The target is a TusC component (DsrF/TusC family) of the sulfur relay complex from Succinivibrio, possibly just one domain of it. The site combines acidic loops with neighboring helices and strands, and the binder is an antibody Fv. Every structure and change in binding here is a computer prediction, with nothing measured at the bench.

Target sequence: MILIVISTSPLKSGVYIQGIEAALNIAESESESVTVFLDSEFSLSVNEETKGDEHVKRLKQLFLLDIDVYSDRPLCLDNISCLSRKELQKNADKEVVF

Starting Fv: VH: EVQLVQSGAEVKKPGESLRISCKGSGYSFTKHPITWVRQMPGKGLEWMGRIHPRNSATNYSPSFQGHVTISADKSISTAYLQWSSLKASDTAMYYCAREALGPSGRFRYWGQGTLVTVSS VL: DIQMTQSPSSLSASVGDRVTITCRASQSISFALNWYQQKPGKAPKLLIYAAKTLQSGVPSRFSGSGSGTDFTLTISSLQPEDFATYYCQQGDINTPATFGQGTKVEIK

The predicted pose of the binder on its target:
């Protein structure tokens, strides 16, 4: 399993887009599974005020494909629950941070 | 909207062949494996096997290995479950389901089911 | 293969009751445990996945807990539409999927 961590602010750069696209591409692969973890400035940017914003719309592409997504904090979105990064790392062969 | 639409109910005799279908729409068919699940009358759910439509890779439950064939035609977004020789014990409801792309292995989307009745 | 054992096999309850259903895996599946509701003549409906994540559109009275081998589905206040059969399913993608035997929840 590959763990994709998305940490960067969507207001500061488009790096989070690369993280979402990496997760989508890995999920289409038969040889690897993927889990996405949202933390830091990215997860802080997901709230009631921003739920209509581009970064949340892109994030929801993961839900349409039934890709597993977790966060460091409660978010105002369905299909996301909290887990620690350490707990997710126990089952990860590789971790990539965006 | 994601939908899985299965072929209609079948009434067959032991020894006959049968192929039932599951057509996916509202998503990229080749991105998700399709699973088949059996439910015998009054019984629970049994995972039969899966196919990945991109490359036709299959995995079978040991209980169904050699008894059924799972296949797909990606050009028409359709998966199939097939018997070469039906038995009376094959009488059941058969569901197809779309497999998640994450390690939780959940089935969010299901077909409506195909009732297969095998009797003399 | 991983065996999934549900308990109880059936239960009777009244509207408003708190209902608890347990599921035990024969070996650790971490949090790869999913819960389904099935009504007669209908396909199963996903309620909870990854042990505790509520599927979109599922009422908040449903909750899941557990990890490793022991898992619980809870209905905090049973409603008339909740009388159904419930299944757990292990989703470890390295093994064939398996379902528990089911728990029938009936009107008392």

Numbering runs sequentially along each chain rather than following an antibody scheme. At the start, VH faces target E28, E30 and the stretch from L64 to D68, while VL covers target Y70, N91 and the D78 to L83 loop.

Trial 1 is VH H52→I + L101→R. In CDR-H2, H52 rests against target E30, and in CDR-H3, L101 lies against target A27 and L65. The double substitution is predicted to reduce affinity for the target. No reliable pose emerges. Putting a charge on a hydrophobic patch could be costly, as could removing a polar neighbor of the glutamate.

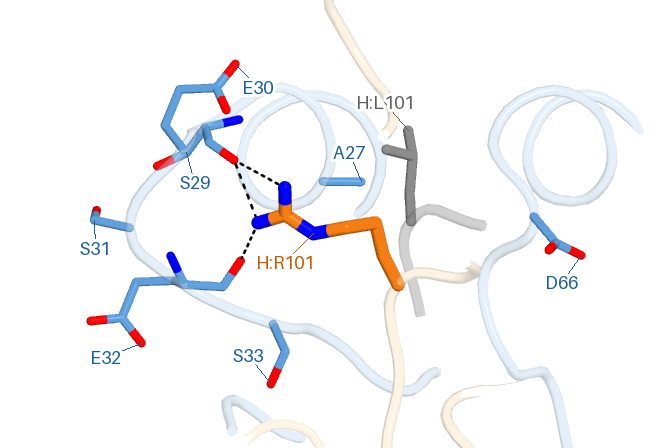
VH L101→R near target A27, E30 and D66, with the old side chain in gray, the new one in orange and target residues in blue. Here and below, any dashes link polar atoms that lie close in one sampled model; the discussion ignores those that don't recur across predictions.

Trial 2 is VH A57→Y + L101→W + R108→K. A57 has no steady contact, L101 touches target A27 and L65, and R108 in CDR-H3 forms a salt bridge with target D66. Predicted affinity decreases relative to the running best, and the model cannot place the Fv with confidence. Tryptophan may be too bulky, and lysine keeps the charge without arginine's broad hydrogen-bonding head.

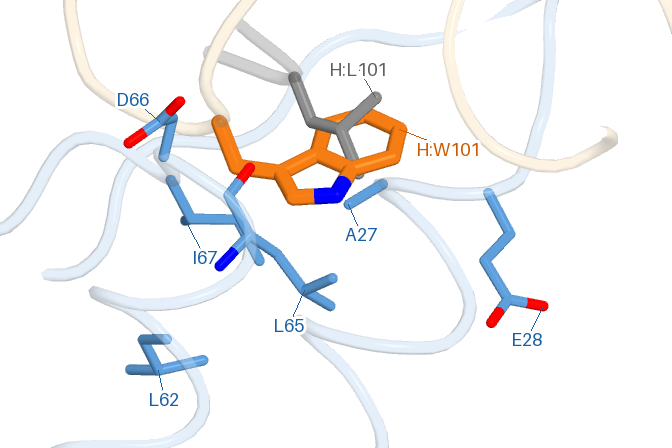
VH L101→W, laid onto the earlier design's pose, near target A27, L65 and I67.

Trial 3 is VH N55→D + VL S56→R. VH N55 hydrogen-bonds to target E30, while VL S56 in CDR-L2 bonds to target D78 and N79. The modelled consequence for complex formation is a loss, with the docking left uncertain. Aspartate beside a glutamate probably brings repulsion, and arginine may be too long to stand in for the serine.

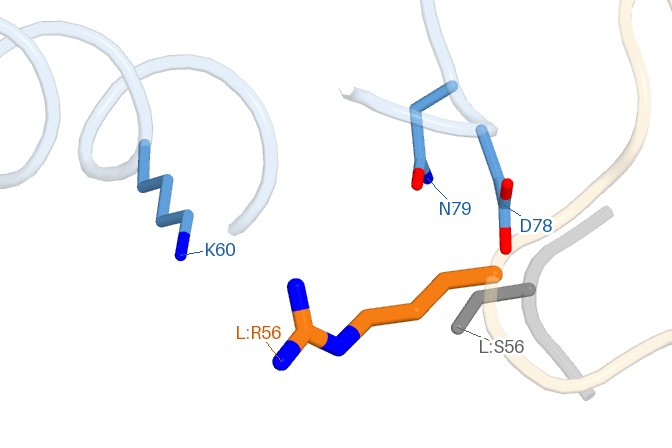
VL S56→R near target K60, D78 and N79.

Trial 4 is VH G102→S + S104→D, both in CDR-H3. G102 makes a backbone-to-backbone hydrogen bond with target D66, and S104 bonds to target D68 through both backbone and side chain. These swaps are expected to weaken binding. There is no dependable pose, but aspartate facing aspartate is an obvious suspect, and the loop may also need glycine's flexibility.

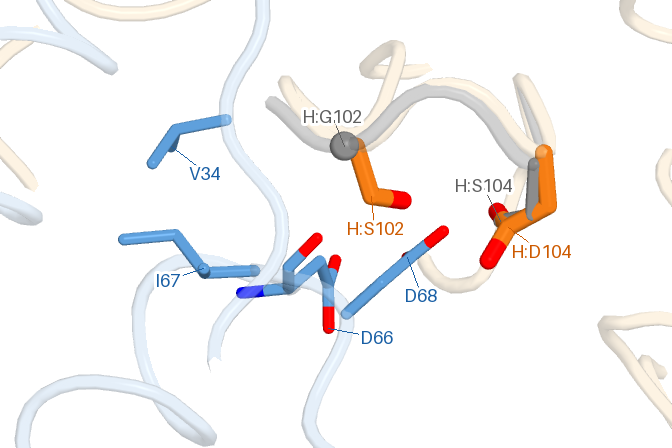
VH G102→S + S104→D, laid onto the earlier design's pose, near target D66 and D68.

Trial 5 is VH R54→N + A100→K. R54 in CDR-H2 hydrogen-bonds to the backbone of target E28, and A100 in CDR-H3 sits against target D66. Computed affinity roughly matches the running best, so the starting design stays. The pose shifts, with VH K100 bonding to the backbone of target D66 and VH N54 only grazing target E30. VH T30 and K31 take over at that glutamate from VH H52 and N55, and VH H32 leaves target L65. The gains and losses seem to cancel.

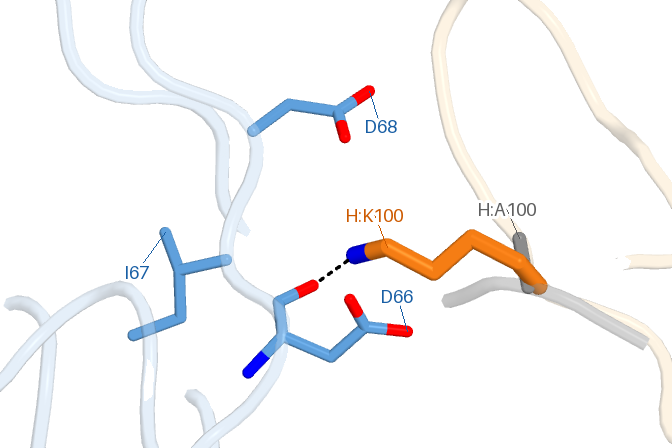
VH A100→K near target D66, I67 and D68, with the old binder laid onto the new pose.

Trial 6 is VH K31→Y + H52→Y + R108→K. K31 in CDR-H1 forms a salt bridge with target E28, H52 touches target E30, and R108 pairs with target D66. The predicted effect on the complex is a loss. With no trustworthy pose and all three acidic contacts altered together, the cause cannot be singled out.

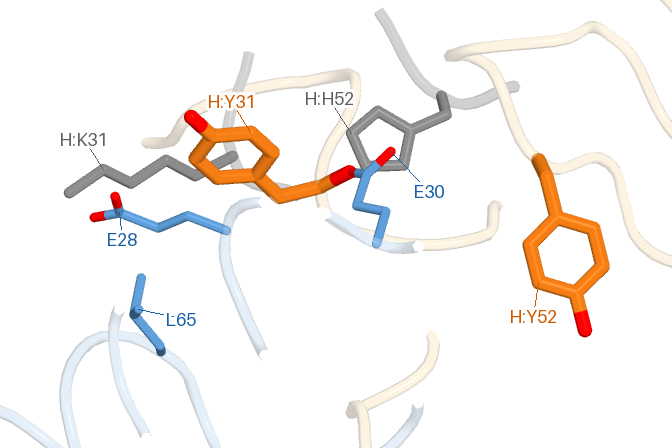
VH K31→Y + H52→Y near target E28, E30 and L65.

Trial 7 is VH K31→R + VL L54→Y. VH K31 pairs with target E28, and VL L54 in CDR-L2 only brushes target N79. The pair is predicted to enhance affinity and becomes the running best. VH R31 keeps the salt bridge and also reaches target L65, while VL Y54 makes a backbone-to-backbone bond with target N79. VL S56 now bonds to that asparagine through its side chain instead of its backbone, VL F31 picks up target L88, and VH G102 loses its bond to target D66. Added packing and a better-seated CDR-L2 could both contribute.

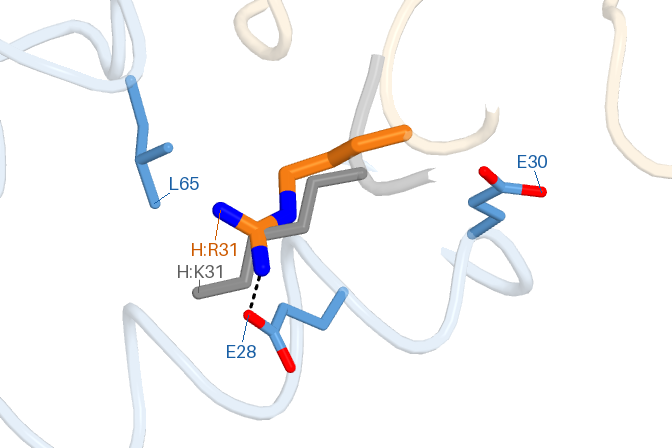
VH K31→R near target E28, E30 and L65.

Trial 8 is VH G102→L + VL Y49→E. VH G102 now lightly touches target V34, D66 and D68, and the framework residue VL Y49 lies against target N79 and hydrogen-bonds to it. Modelled affinity falls far below the running best, with no convincing pose. Leucine may crowd the loop, while glutamate removes an aromatic face and brings negative charge toward an acidic surface.

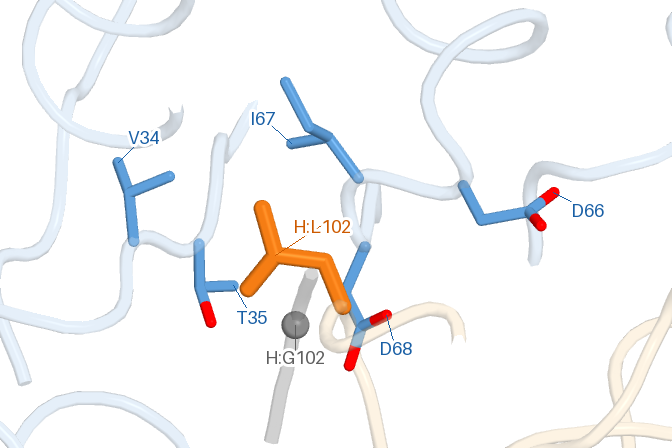
VH G102→L, laid onto the earlier design's pose, near target V34, D66 and D68.

Trial 9 is VH T30→Y + R54→Y. T30 in CDR-H1 has no lasting contact, while R54 bonds to the backbone of target E28 and leans on target E30. The computed consequence for complex formation is a large loss, and the Fv's placement is unresolved. Since asparagine at VH 54 is tolerated in trial 5, the added rings may matter more than the missing charge.

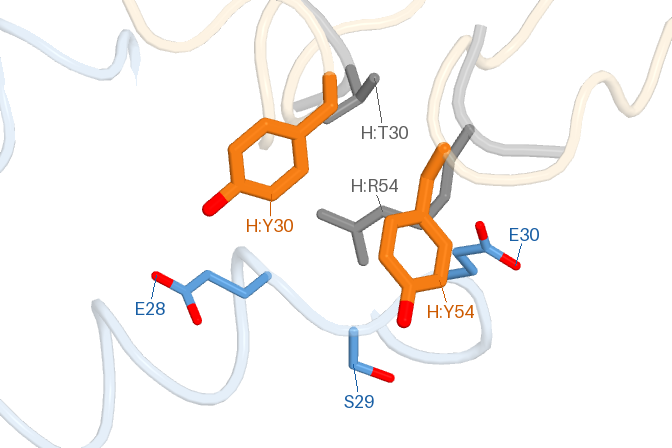
VH T30→Y + R54→Y near target E28, S29 and E30.

Trial 10 is VH R31→Y + P103→S + VL Y54→L. VH R31 contacts target E28 and L65, VH P103 in CDR-H3 rests on target D68, and VL Y54 bonds to the backbone of target N79. These substitutions are predicted to reduce affinity sharply, leaving no reliable pose. They remove both swaps from trial 7, and losing proline may also loosen CDR-H3.

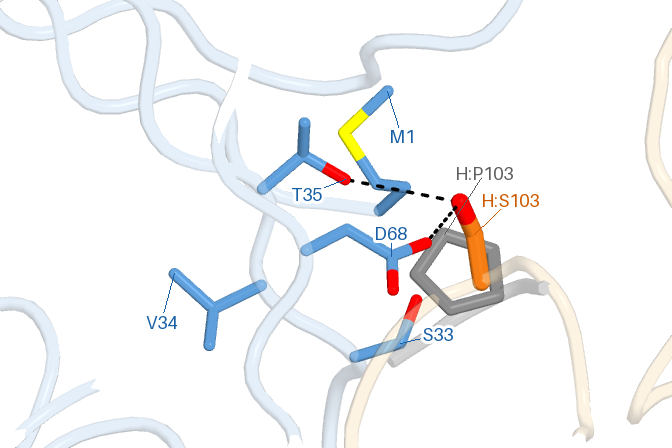
VH P103→S near target S33, V34 and D68.

Trial 11 is VH R31→L + A57→N. R31 has its salt bridge to target E28 and its contact with target L65, while A57 in CDR-H2 has no steady partner. Predicted affinity increases, making this the running best. VH L31 lies against target E28, and VH N57 finds no steady contact either. VH L101 settles against target L65 and VH G102 regains its bond to target D66, although VL F31 leaves target L88. The salt bridge is evidently dispensable, and the compact leucine may let CDR-H3 seat better, though neither swap is tested alone.

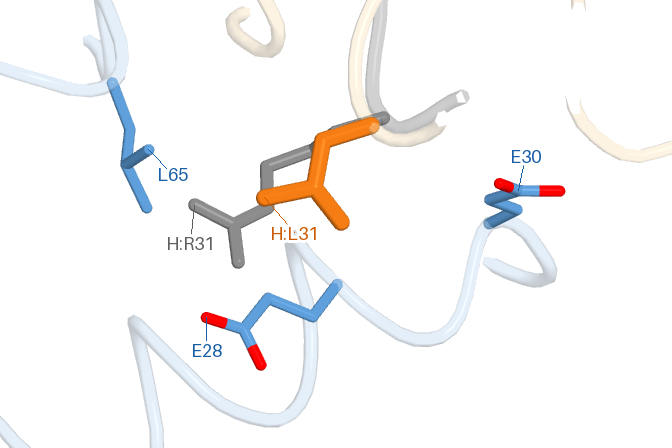
VH R31→L near target E28, E30 and L65.

Trial 12 is VH G102→Y + VL A50→Q. VH G102 bonds to the backbone of target D66, and VL A50 in CDR-L2 sits against target Y70. The expected effect on complex formation is a heavy loss, and the docking is uncertain. Both swaps enlarge a very small residue at the interface, so crowding is plausible.

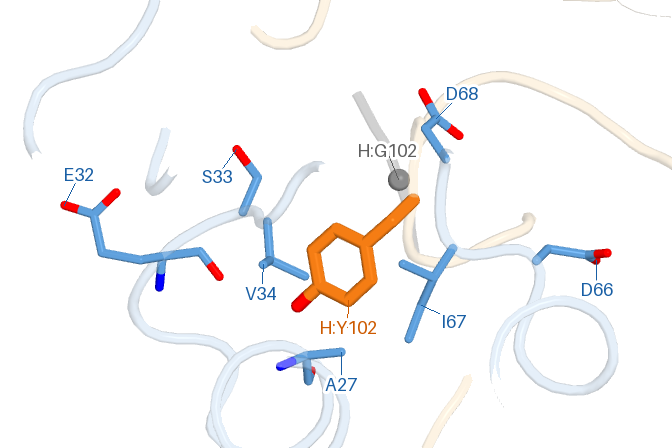
VH G102→Y, laid onto the earlier design's pose, near target V34, D66 and D68.

Trial 13 is VH L31→Y + L101→I. L31 touches target E28, while L101 contacts target A27 and L65 and makes a backbone bond with target D66. The swaps are predicted to weaken binding greatly, with no dependable pose. Isoleucine is just as hydrophobic but branches nearer the backbone, so shape may matter here, though the tyrosine could share the cost.

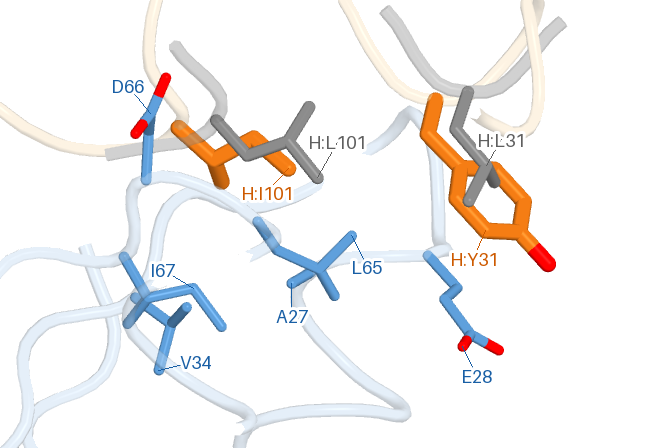
VH L31→Y + L101→I near target A27, E28, L65 and D66.

Trial 14 is VH L31→Y + VL D92→S. VH L31 rests on target E28, and VL D92 in CDR-L3 has no steady contact. Computed affinity decreases relative to the running best. VH Y31 touches target E28 and hydrogen-bonds to it, while VL S92 finds no lasting partner. However, VH L101 loses target L65 and VH G102 loses its bond to target D66. The ring may gain its hydrogen bond at the price of disturbing CDR-H3.

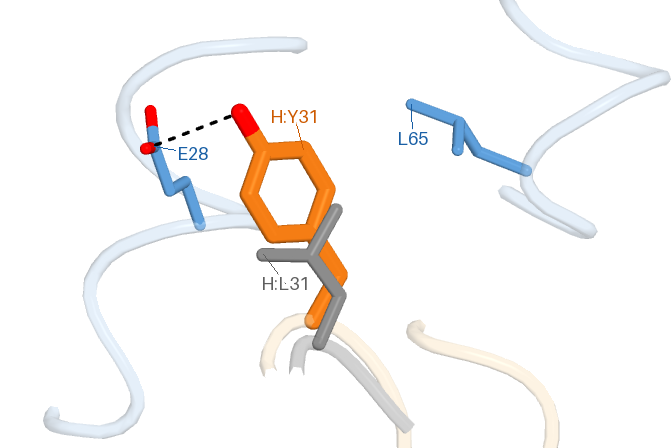
VH L31→Y near target E28 and L65.

Trial 15 is VH R98→Y + VL Y54→H. VH R98 in CDR-H3 forms a salt bridge with target D66 and bonds to the backbone of target L64, and VL Y54 bonds to the backbone of target N79. The modelled consequence for the complex is a large loss, with no credible pose. The arginine is the likelier cause, since tyrosine cannot replace its charge, whereas histidine could in principle keep a backbone bond.

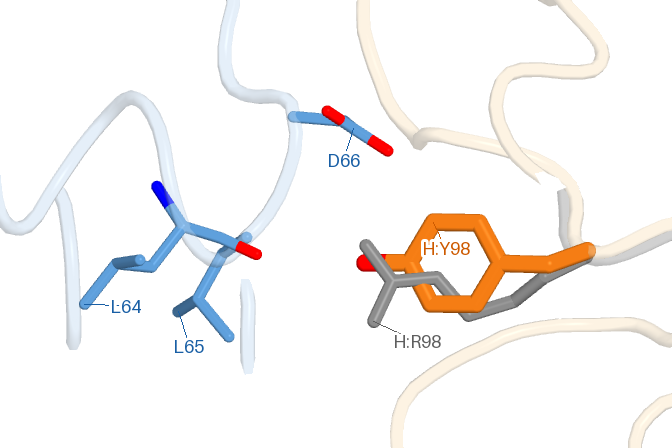
VH R98→Y, laid onto the earlier design's pose, near target L64, L65 and D66.

Trial 16 is VH Y109→H + VL A32→L + D92→S. VH Y109 in CDR-H3 skims target D66, and neither VL A32 in CDR-L1 nor VL D92 has a steady contact. The combination is predicted to enhance affinity and becomes the running best. VH H109 still only skims target D66, VL L32 grazes target Y70, and VL S92 remains without a partner. VH N55 gains a bond to target E30 and VL F31 regains target L88, while VH G102 loses its bond to target D66. The swapped residues' own contacts do not explain the gain, which may come from subtle reseating or from having less negative charge.

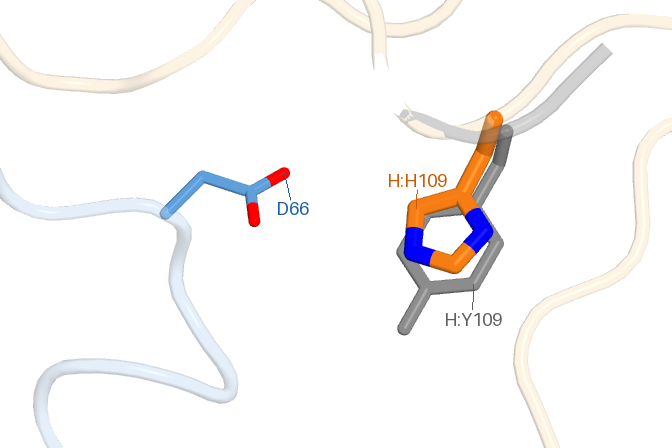
VH Y109→H beside target D66.

The trial 16 design is the overall best, with a confidently modelled interface and predicted binding far better than the start. It carries VH K31→L + A57→N + Y109→H and VL A32→L + L54→Y + D92→S.

Final Fv: VH: EVQLVQSGAEVKKPGESLRISCKGSGYSFTLHPITWVRQMPGKGLEWMGRIHPRNSNTNYSPSFQGHVTISADKSISTAYLQWSSLKASDTAMYYCAREALGPSGRFRHWGQGTLVTVSS VL: DIQMTQSPSSLSASVGDRVTITCRASQSISFLLNWYQQKPGKAPKLLIYAAKTYQSGVPSRFSGSGSGTDFTLTISSLQPEDFATYYCQQGSINTPATFGQGTKVEIK

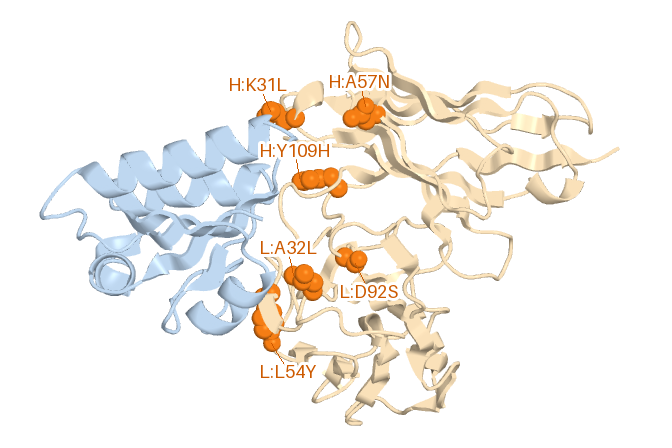
The whole final complex, with the target in pale blue, the binder in pale orange and side chains that differ from the start as orange spheres.

So what does this target want? The predictions favor positive charge and hydrogen-bond donors around target D66 and D68, supplied by VH R98, R106, R108 and S104. They favor keeping the CDR-H3 tip as it is, with VH L101 against target A27 and I67, glycine at VH 102 and proline at VH 103. Target E30 suits polar or basic partners such as VH H52, R54 and N55. Beside target E28, the best design has leucine at VH 31, so not every acid needs a salt bridge.

On the VL side, the predictions favor aromatic F31 across target Y70, L83, E87 and L88, with small VL A50 beside target Y70. VL Y49, K52, T53, Y54 and S56 supply hydrogen bonds along the target's N79 to C82 stretch.

The things to avoid, going by the predictions, are new acidic residues facing the target, tyrosine at VH 31, replacements for VH L101 or G102, and loss of the arginines at target D66. Every trial combines swaps, so these are patterns across variants rather than isolated effects.